# Reading a nanobody interface on a bacterial cold shock domain

The binder covers a patch of β-strands and adjoining loops on a bacterial cold shock domain-containing protein. Part of this surface is nonpolar, made of valine, alanine and leucine, and beside it runs a charged stretch of arginines and aspartates.

Target sequence: MFDAVVVSFDEARGDGLLRDDRGRDYYFHCVHIADGTRLIDAGALVSARRAVGLRGRDEATDVVKL

The binder is a nanobody (VHH), which starts as: EVQLVESGGGLVQPGGSLTLSCAASGSSISSYFLAWYRQAPGKKRELVAGITPSGSPYYMDSVKGRFTISRDNAKNSVYLQMNSLRAEDTAVYYCAAFRLRSGPVGYYWGQGTLVTVSS

Predicted starting complex, target first:
């Protein structure tokens, strides 16, 4: 698990980016928001799990609002 | 403990520019995320821009290309350059500081500075 900030979230696409304190970005889809709401505000603090997506991109799962 | 004081708000015409400043005291901001939030009457407070401890900025979509956040750790300060201002940018702007995983998660907040964009 790692801590991050939500730097963007697009409600129409249902996805966004997290950023850690070193400036690294992690793609996430809203299905991975752990409380099941599928919604999260930009600027929210989260804990998340690192994953590697189909194109080798850094992604996040188990996104927990802190 | 960090104390934050905003300045630079005021009345400006559409298309105009303002620079907001936020001075921190009590502790160095160098390890902190710094951010600007805004709140218009009857609306929830929303992120405007943020900047990581490493200097990597991020912006809400409606201000990208118009606003620039910067930090000056030597002056213990964070700035928001606002260009091409619009009526919908009218709000109280708040400076915030926070760290990830350094104890209880929480923000330090300033008192706010009013920005009014009106003809």
């Amino acid at each position: 698990m790692f801590d991050a900030v939500v730097v963007s979230f697009d409600e129409a696409r249902g996805d966004g980016l997290l950023r850690d304190d070193r400036g690294r970005d992690y793609y996430f889809h809203c299905v991975h928001i752990a409380d099941g709401t599928r919604l999260i505000d930009a600027g929210a603090l989260v804990s998340a799990r690192r994953a590697v997506g189909l194109r080798g991109r850094d992604e996040a799962t188990d996104v927990v609002k802190l | 403990e960090v104390q934050l004081v905003e300045s630079g708000g005021g009345l400006v015409q559409p298309g105009g520019s303002l620079t907001l400043s936020c001075a921190a005291s009590g502790s160095s901001i160098s390890s902190y995320f710094l951010a600007w939030y805004r709140q218009a009457p009857g609306k929830k407070r929303e992120l405007v821009a943020g900047i990581t401890p490493s200097g990597s900025p991020y912006y809400m979509d409606s201000v990208k290309g118009r606003f620039t956040i910067s930090r000056d750790n030597a002056k213990n300060s964070v700035y928001l350059q606002m260009n091409s201002l619009r009526a919908e940018d009218t709000a109280v702007y708040y400076c915030a500081a926070f760290r990830l995983r350094s104890g209880p998660v929480g923000y330090y907040w300033g008192q706010g500075t009013l920005v009014t964009v009106s003809s």

Nothing here is measured in an experiment: all structures and binding effects are computational predictions. Residues are numbered sequentially along each chain, with no antibody numbering scheme.

In the starting model, the binder's F33 in CDR1 rests on target V5 and D21. CDR2 meets target R19, V5 and V7, CDR3 covers target D3, A4 and L45, and framework L47 touches target A42. Each step applies mutations chosen by a script to the running best and is judged against it.

## 1. Positions 52 and 58

Before I put T to D at position 52 and Y to F at position 58 on the order sheet, do they hurt binding? No, they are predicted to help.

Both lie in CDR2. The binder's T52 simply leans against target R19, whereas D52 keeps that contact and adds a salt bridge. Binder F58 stays on target V7 but gives up V5, which binder F98 now touches. A backbone hydrogen bond to target R19 passes from binder P57 to S56, and binder Y37 gains a hydrogen bond to the backbone of target G43. Charge pairing is a plausible source of the gain, though neither mutation is tested alone. Both enter the running best.

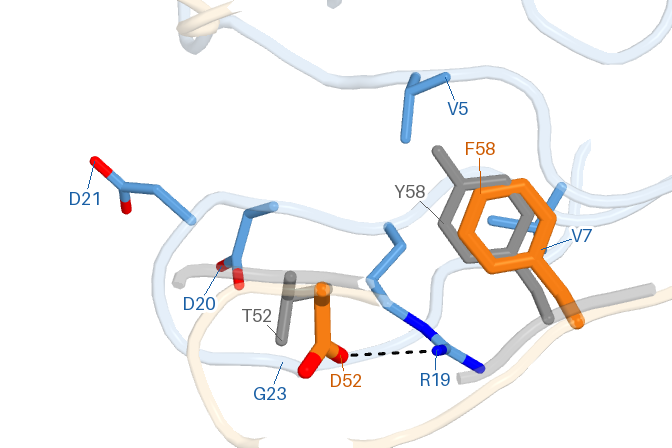
T to D at position 52 and Y to F at position 58 near target V5, V7 and R19, with old side chains gray, new ones orange and target residues blue. Here and below, any dashes link polar atoms that lie close in one sampled model; the discussion ignores those that don't recur across predictions.

## 2. Position 54

Say we engineer S to V at position 54 into the binder: gain, loss, or no real change in binding? A predicted gain.

The CDR2 serine has no steady partner, while valine lies against target R22. Binder P53 also picks up target D21, and framework M60 reaches target A42. Arginine has a hydrocarbon stem beneath its charged tip, which may be why a small nonpolar neighbor suits it. V54 is carried forward.

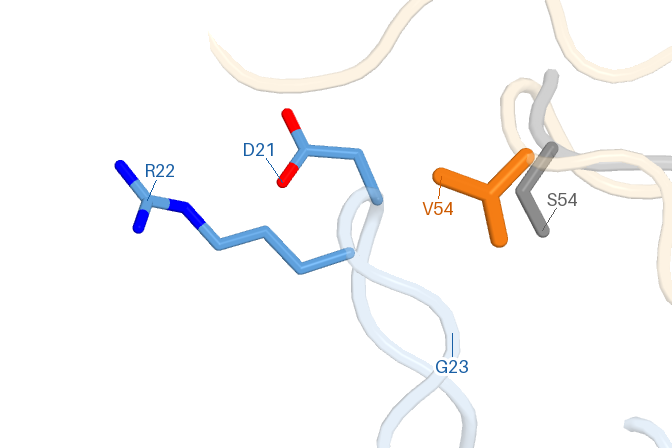
S to V at position 54, with target D21, R22 and G23.

## 3. Positions 33 and 58

What is the verdict on F to Y at position 33 with F to Y at position 58? Strongly detrimental, by prediction.

In the running best, binder F33 sits against target V5, D20 and D21, and binder F58 against target V7. With a hydroxyl added to each ring, the nanobody cannot be placed reliably, so there are no new contacts to interpret. This step alone cannot divide the blame, and neither mutation is kept.

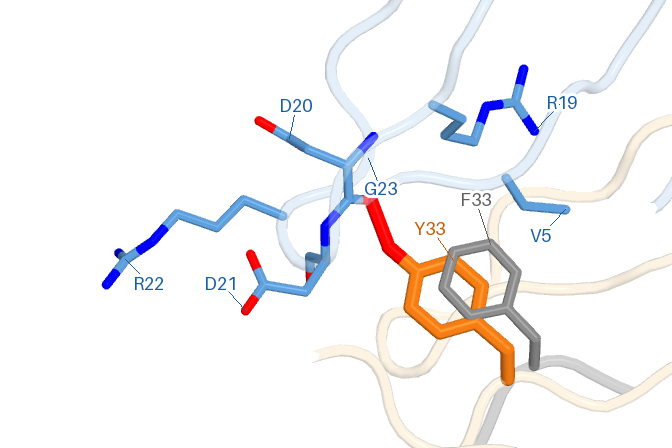
F to Y at position 33, with target V5 and R19 through G23.

## 4. Position 107

Before I order Y to A at position 107, does it hurt binding? Yes, predicted binding suffers.

This CDR3 tyrosine covers target L45 and hydrogen-bonds to the backbone of target G43. Alanine holds neither contact, probably because a methyl group has neither the reach nor a polar tip. Binder M60 also leaves target A42. The running best keeps Y107.

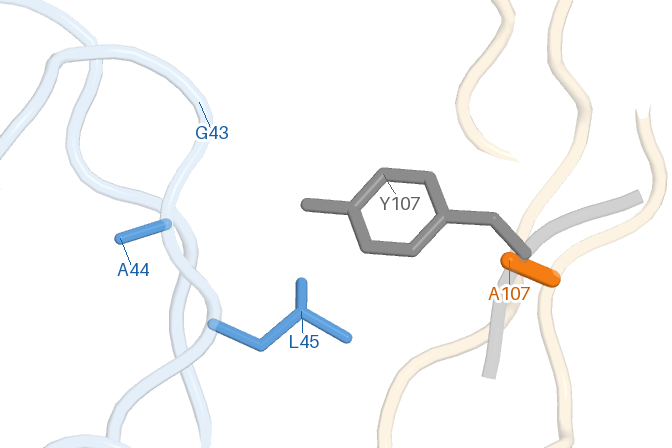
Y to A at position 107, with target G43, A44 and L45.

## 5. Position 33

Suppose we build in F to M at position 33: does binding gain, lose or stay level? The model gives a large loss.

The binder's ring touches target V5, D20 and D21, but the methionine variant yields no trustworthy arrangement with the target. Methionine is also nonpolar, which suggests that the flat, rigid shape of phenylalanine matters here. F33 stays.

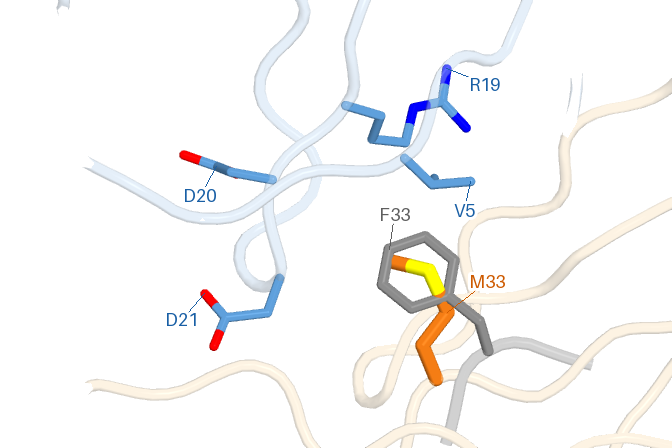
F to M at position 33, with target V5, R19, D20 and D21.

## 6. Positions 33 and 106

Verdict on F to Y at position 33 with G to P at position 106? Computed to be highly detrimental.

Binder G106, in CDR3, has no lasting target contact, unlike F33 with its seat on target V5, D20 and D21. The variant's position on the target is uncertain. Proline could restrict the loop, or the hydroxyl could disturb the ring's fit, and the two effects are not separated. Both mutations are dropped.

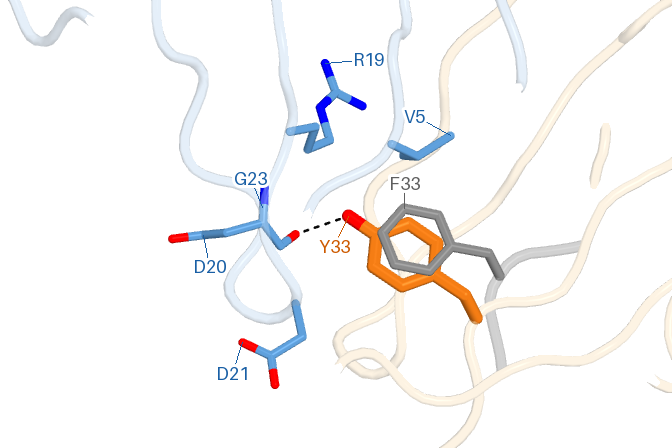
F to Y at position 33, with target V5, R19, D20, D21 and G23.

## 7. Position 33

Before F to Y at position 33 goes on the order sheet by itself, does it hurt binding? Yes, predicted binding suffers badly.

Tyrosine keeps target V5 and forms a hydrogen bond to the backbone of target D20, but loses phenylalanine's close fit against D20 and D21. Binder P53 and V54 also come away from target D21 and R22. Making room for the hydroxyl may shift this target loop away from CDR2, costing more than the hydrogen bond returns. The running best is unchanged.

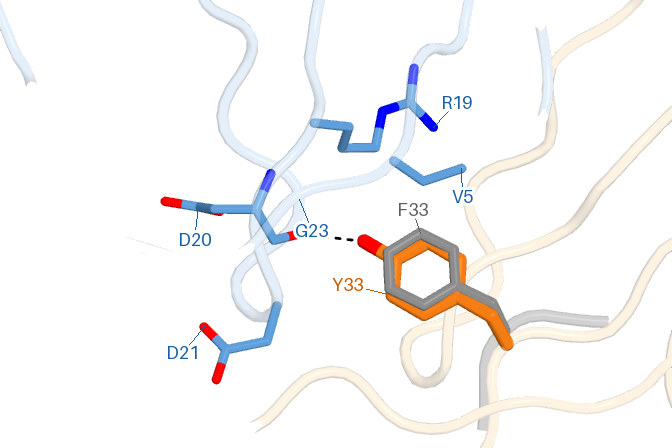
F to Y at position 33, beside target V5, R19, D20, D21 and G23.

## 8. Position 57

Say we introduce P to S at position 57: gain, loss, or no real change? A large predicted loss.

This CDR2 proline only grazes target R19. Serine makes a backbone hydrogen bond to that arginine and binder S56 gains a hydrogen bond to it, while binder M60 loses target A42. These contacts do not explain so large a drop. Proline's constrained backbone may help hold CDR2 in shape, and it is retained.

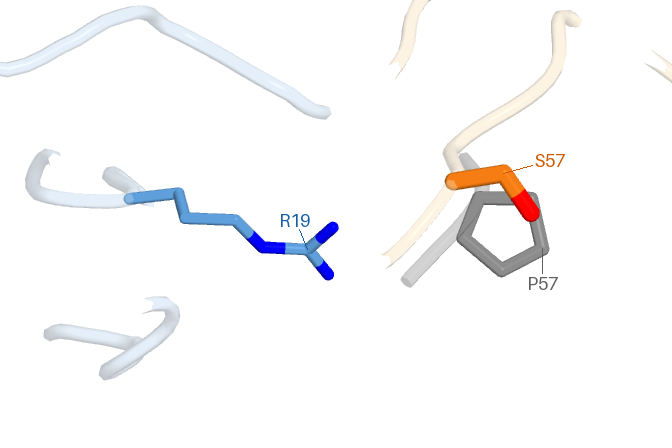
P to S at position 57, with target R19.

## 9. Positions 53 and 107

What is the verdict on P to V at position 53 with Y to V at position 107? Severely detrimental in the prediction.

Binder P53 in CDR2 normally meets target D21, and binder Y107 engages target G43 and L45. The double mutant has no dependable placement. Valine cannot supply tyrosine's side-chain hydrogen bond, in line with step 4, but losing the proline may also contribute. Neither mutation is adopted.

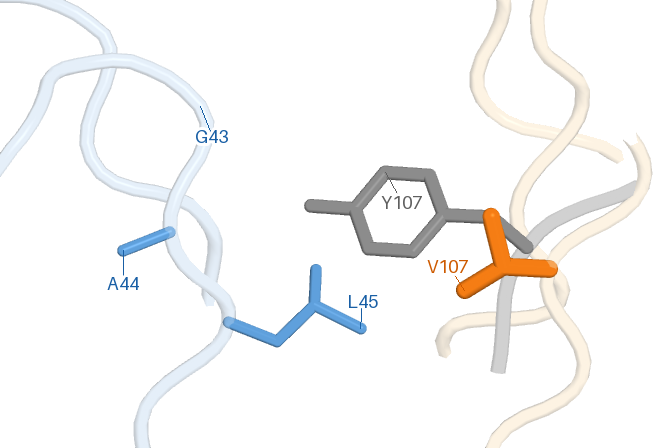
Y to V at position 107, overlaid on the earlier design's pose, with target G43, A44 and L45.

## 10. Positions 52 and 54

Before I order D to I at position 52 and V to S at position 54, do they hurt binding? Yes, it is expected to suffer greatly.

Isoleucine gives up the salt bridge to target R19 and lies against target D21, R22 and G23 instead. Serine loses valine's contact with target R22. Elsewhere, binder Y37 and L47 gain target G43, but the losses include binder S56's backbone hydrogen bond to target R19. The new contacts apparently fail to replace the hold on the arginines. D52 and V54 remain in the running best.

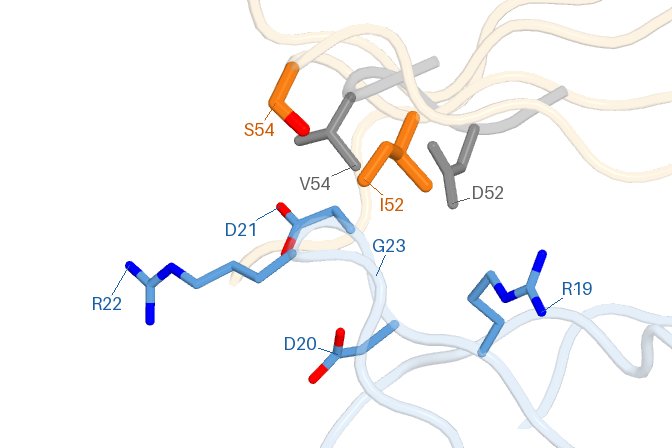
D to I at position 52 and V to S at position 54, with target R19 through G23.

## 11. Positions 52 and 106

Say we engineer D to S at position 52 and G to N at position 106: gain, loss, or little change? A large computed loss.

Binder S52 loses the salt bridge to target R19 and merely brushes target G23, although binder S56 makes added contact with the arginine. Position 106 has no steady partner before or after. As in step 10, removing the negative charge accompanies a steep drop, but an effect of asparagine on CDR3 cannot be excluded. The pair is discarded.

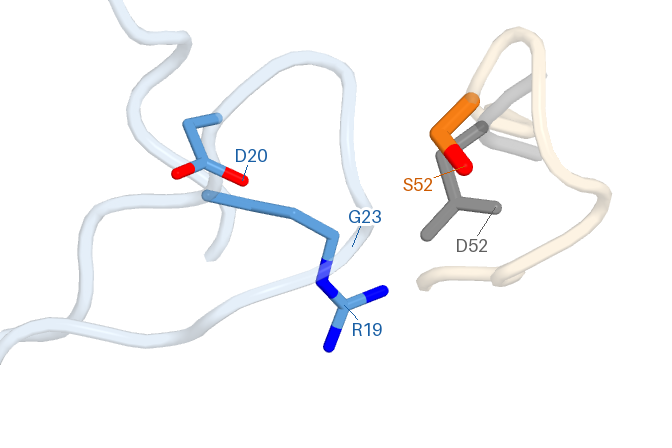
D to S at position 52, with target R19, D20 and G23.

## 12. Position 57

Verdict on P to D at position 57? Predicted to be very detrimental.

Proline's light touch on target R19 gives way to a complex too uncertain to read. An acid near an arginine is thus no guarantee of a gain. Since serine also does poorly here, the likelier common cause is the loss of proline's backbone constraint. The binder keeps P57.

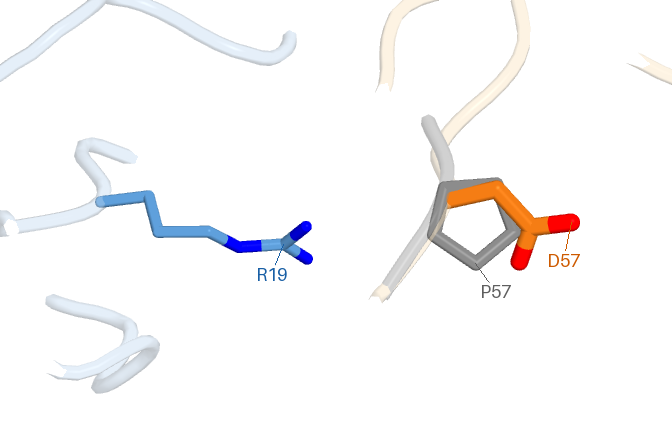
P to D at position 57, with target R19.

## 13. Position 102

Before I add S to G at position 102 to the order, does it hurt binding? No, the prediction is that it helps.

Neither residue at this CDR3 position makes steady target contact. Next door, however, binder R101 gains a salt bridge to target D21, while also coming near the like charge of target R22. Binder F33 adds contact with target R19. Glycine's backbone freedom may let the loop settle where the attraction outweighs the repulsion. G102 joins the running best.

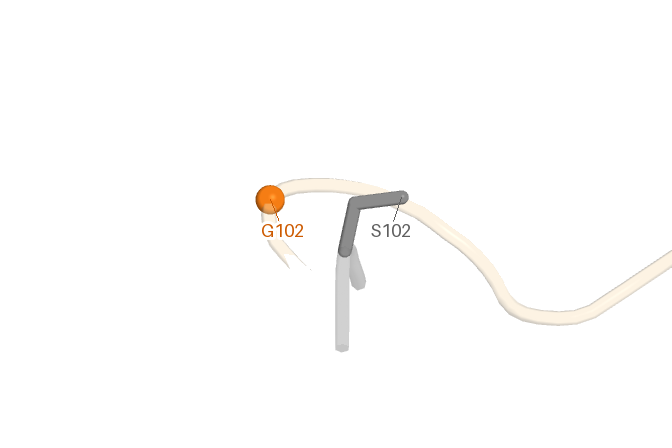
S to G at position 102, with no target residue near enough to be drawn.

## 14. Position 33

Suppose we make F to Y at position 33 with G102 now in place: gain, loss, or no real change? A modelled loss.

Tyrosine retains target V5 and R19, but trades the ring's fit against target D20 and D21 for a hydrogen bond to the D20 backbone. Binder P53 and V54 again lose target D21 and R22. The echo of step 7 suggests that the altered CDR3 does not remove the difficulty with the hydroxyl. F33 is kept.

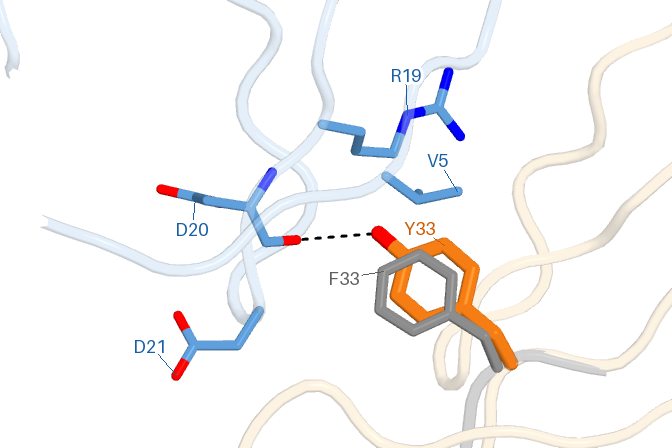
F to Y at position 33, with target V5, R19, D20 and D21.

## 15. Positions 57 and 100

What is the verdict on P to G at position 57 with L to N at position 100? Heavily detrimental, as computed.

Binder L100 in CDR3 spans target D3, A4, D20 and D21, while binder P57 skims target R19. No reliable complex emerges for the variant. Glycine may loosen CDR2, and polar asparagine may fill leucine's space poorly, but their shares are unknown. Neither is carried forward.

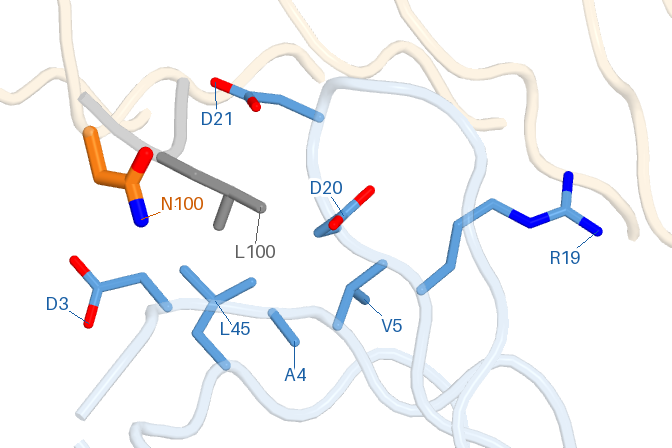
L to N at position 100, overlaid on the earlier design's pose, with target residues including D3, A4, D20 and D21.

## 16. Positions 58 and 98

Before I order F to D at position 58 and F to L at position 98, do they hurt binding? Yes, predicted binding falls sharply.

Binder F58 covers target V7, and F98 in CDR3 covers target V5 and L45. The variant cannot be positioned with confidence. A charge beside valine and a smaller side chain over the nonpolar strands are both plausible costs, though neither is isolated. The running best stands.

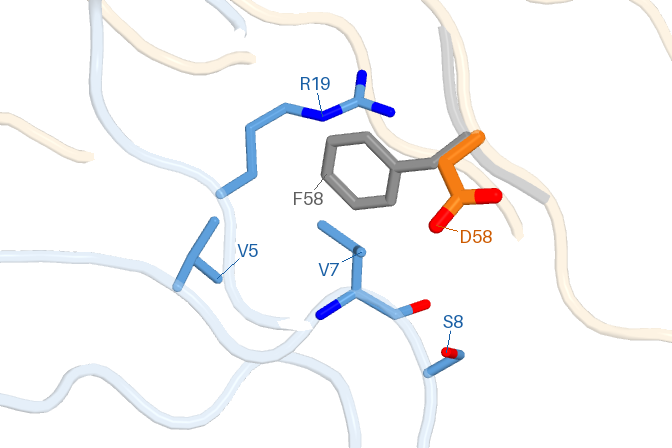
F to D at position 58, overlaid on the earlier design's pose, with target V5, V7, S8 and R19.

## What this target wants from a binder

The best design overall comes from step 13 and is predicted to be far better than the start, with a confidently modelled interface. It carries T to D at position 52, S to V at position 54, Y to F at position 58 and S to G at position 102.

Final sequence: EVQLVESGGGLVQPGGSLTLSCAASGSSISSYFLAWYRQAPGKKRELVAGIDPVGSPFYMDSVKGRFTISRDNAKNSVYLQMNSLRAEDTAVYYCAAFRLRGGPVGYYWGQGTLVTVSS

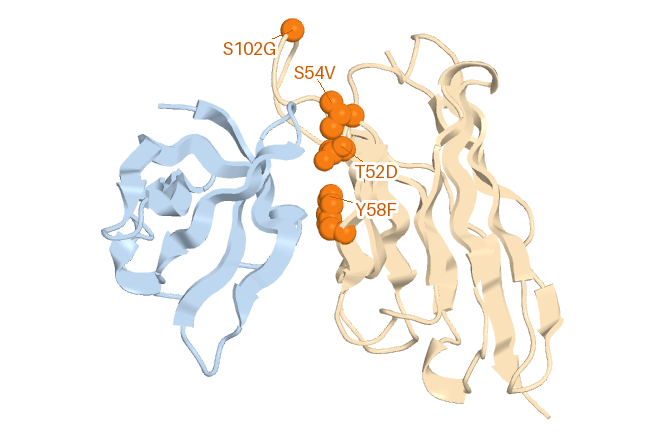
The whole final complex, with the target pale blue, the binder pale orange and side chains that differ from the start as orange spheres.

Where the target's nonpolar strands meet its charged stretch, the predictions favor phenylalanine at binder position 33. Along the charged stretch, they favor aspartate at binder position 52 to pair with target R19 and valine at 54 against target R22. Binder L100 lies against target D3, A4, D20 and D21, and binder R101 pairs with target D21.

Over target V5, V7 and L45, the favored design has aromatic residues: F58, F98 and Y107, whose hydroxyl can also serve in a hydrogen bond. The evidence for binder D52, F58, F98 and L100 comes only from paired mutations and is less certain. Proline at binder position 57 and glycine at 102 are favored despite little direct contact, probably through loop shape.

The predictions argue against tyrosine or methionine at binder position 33, replacing P57, shrinking Y107, and combinations that remove the charge at 52 or cut back the nonpolar side chains. They also warn against accepting a new hydrogen bond at the expense of an existing close fit.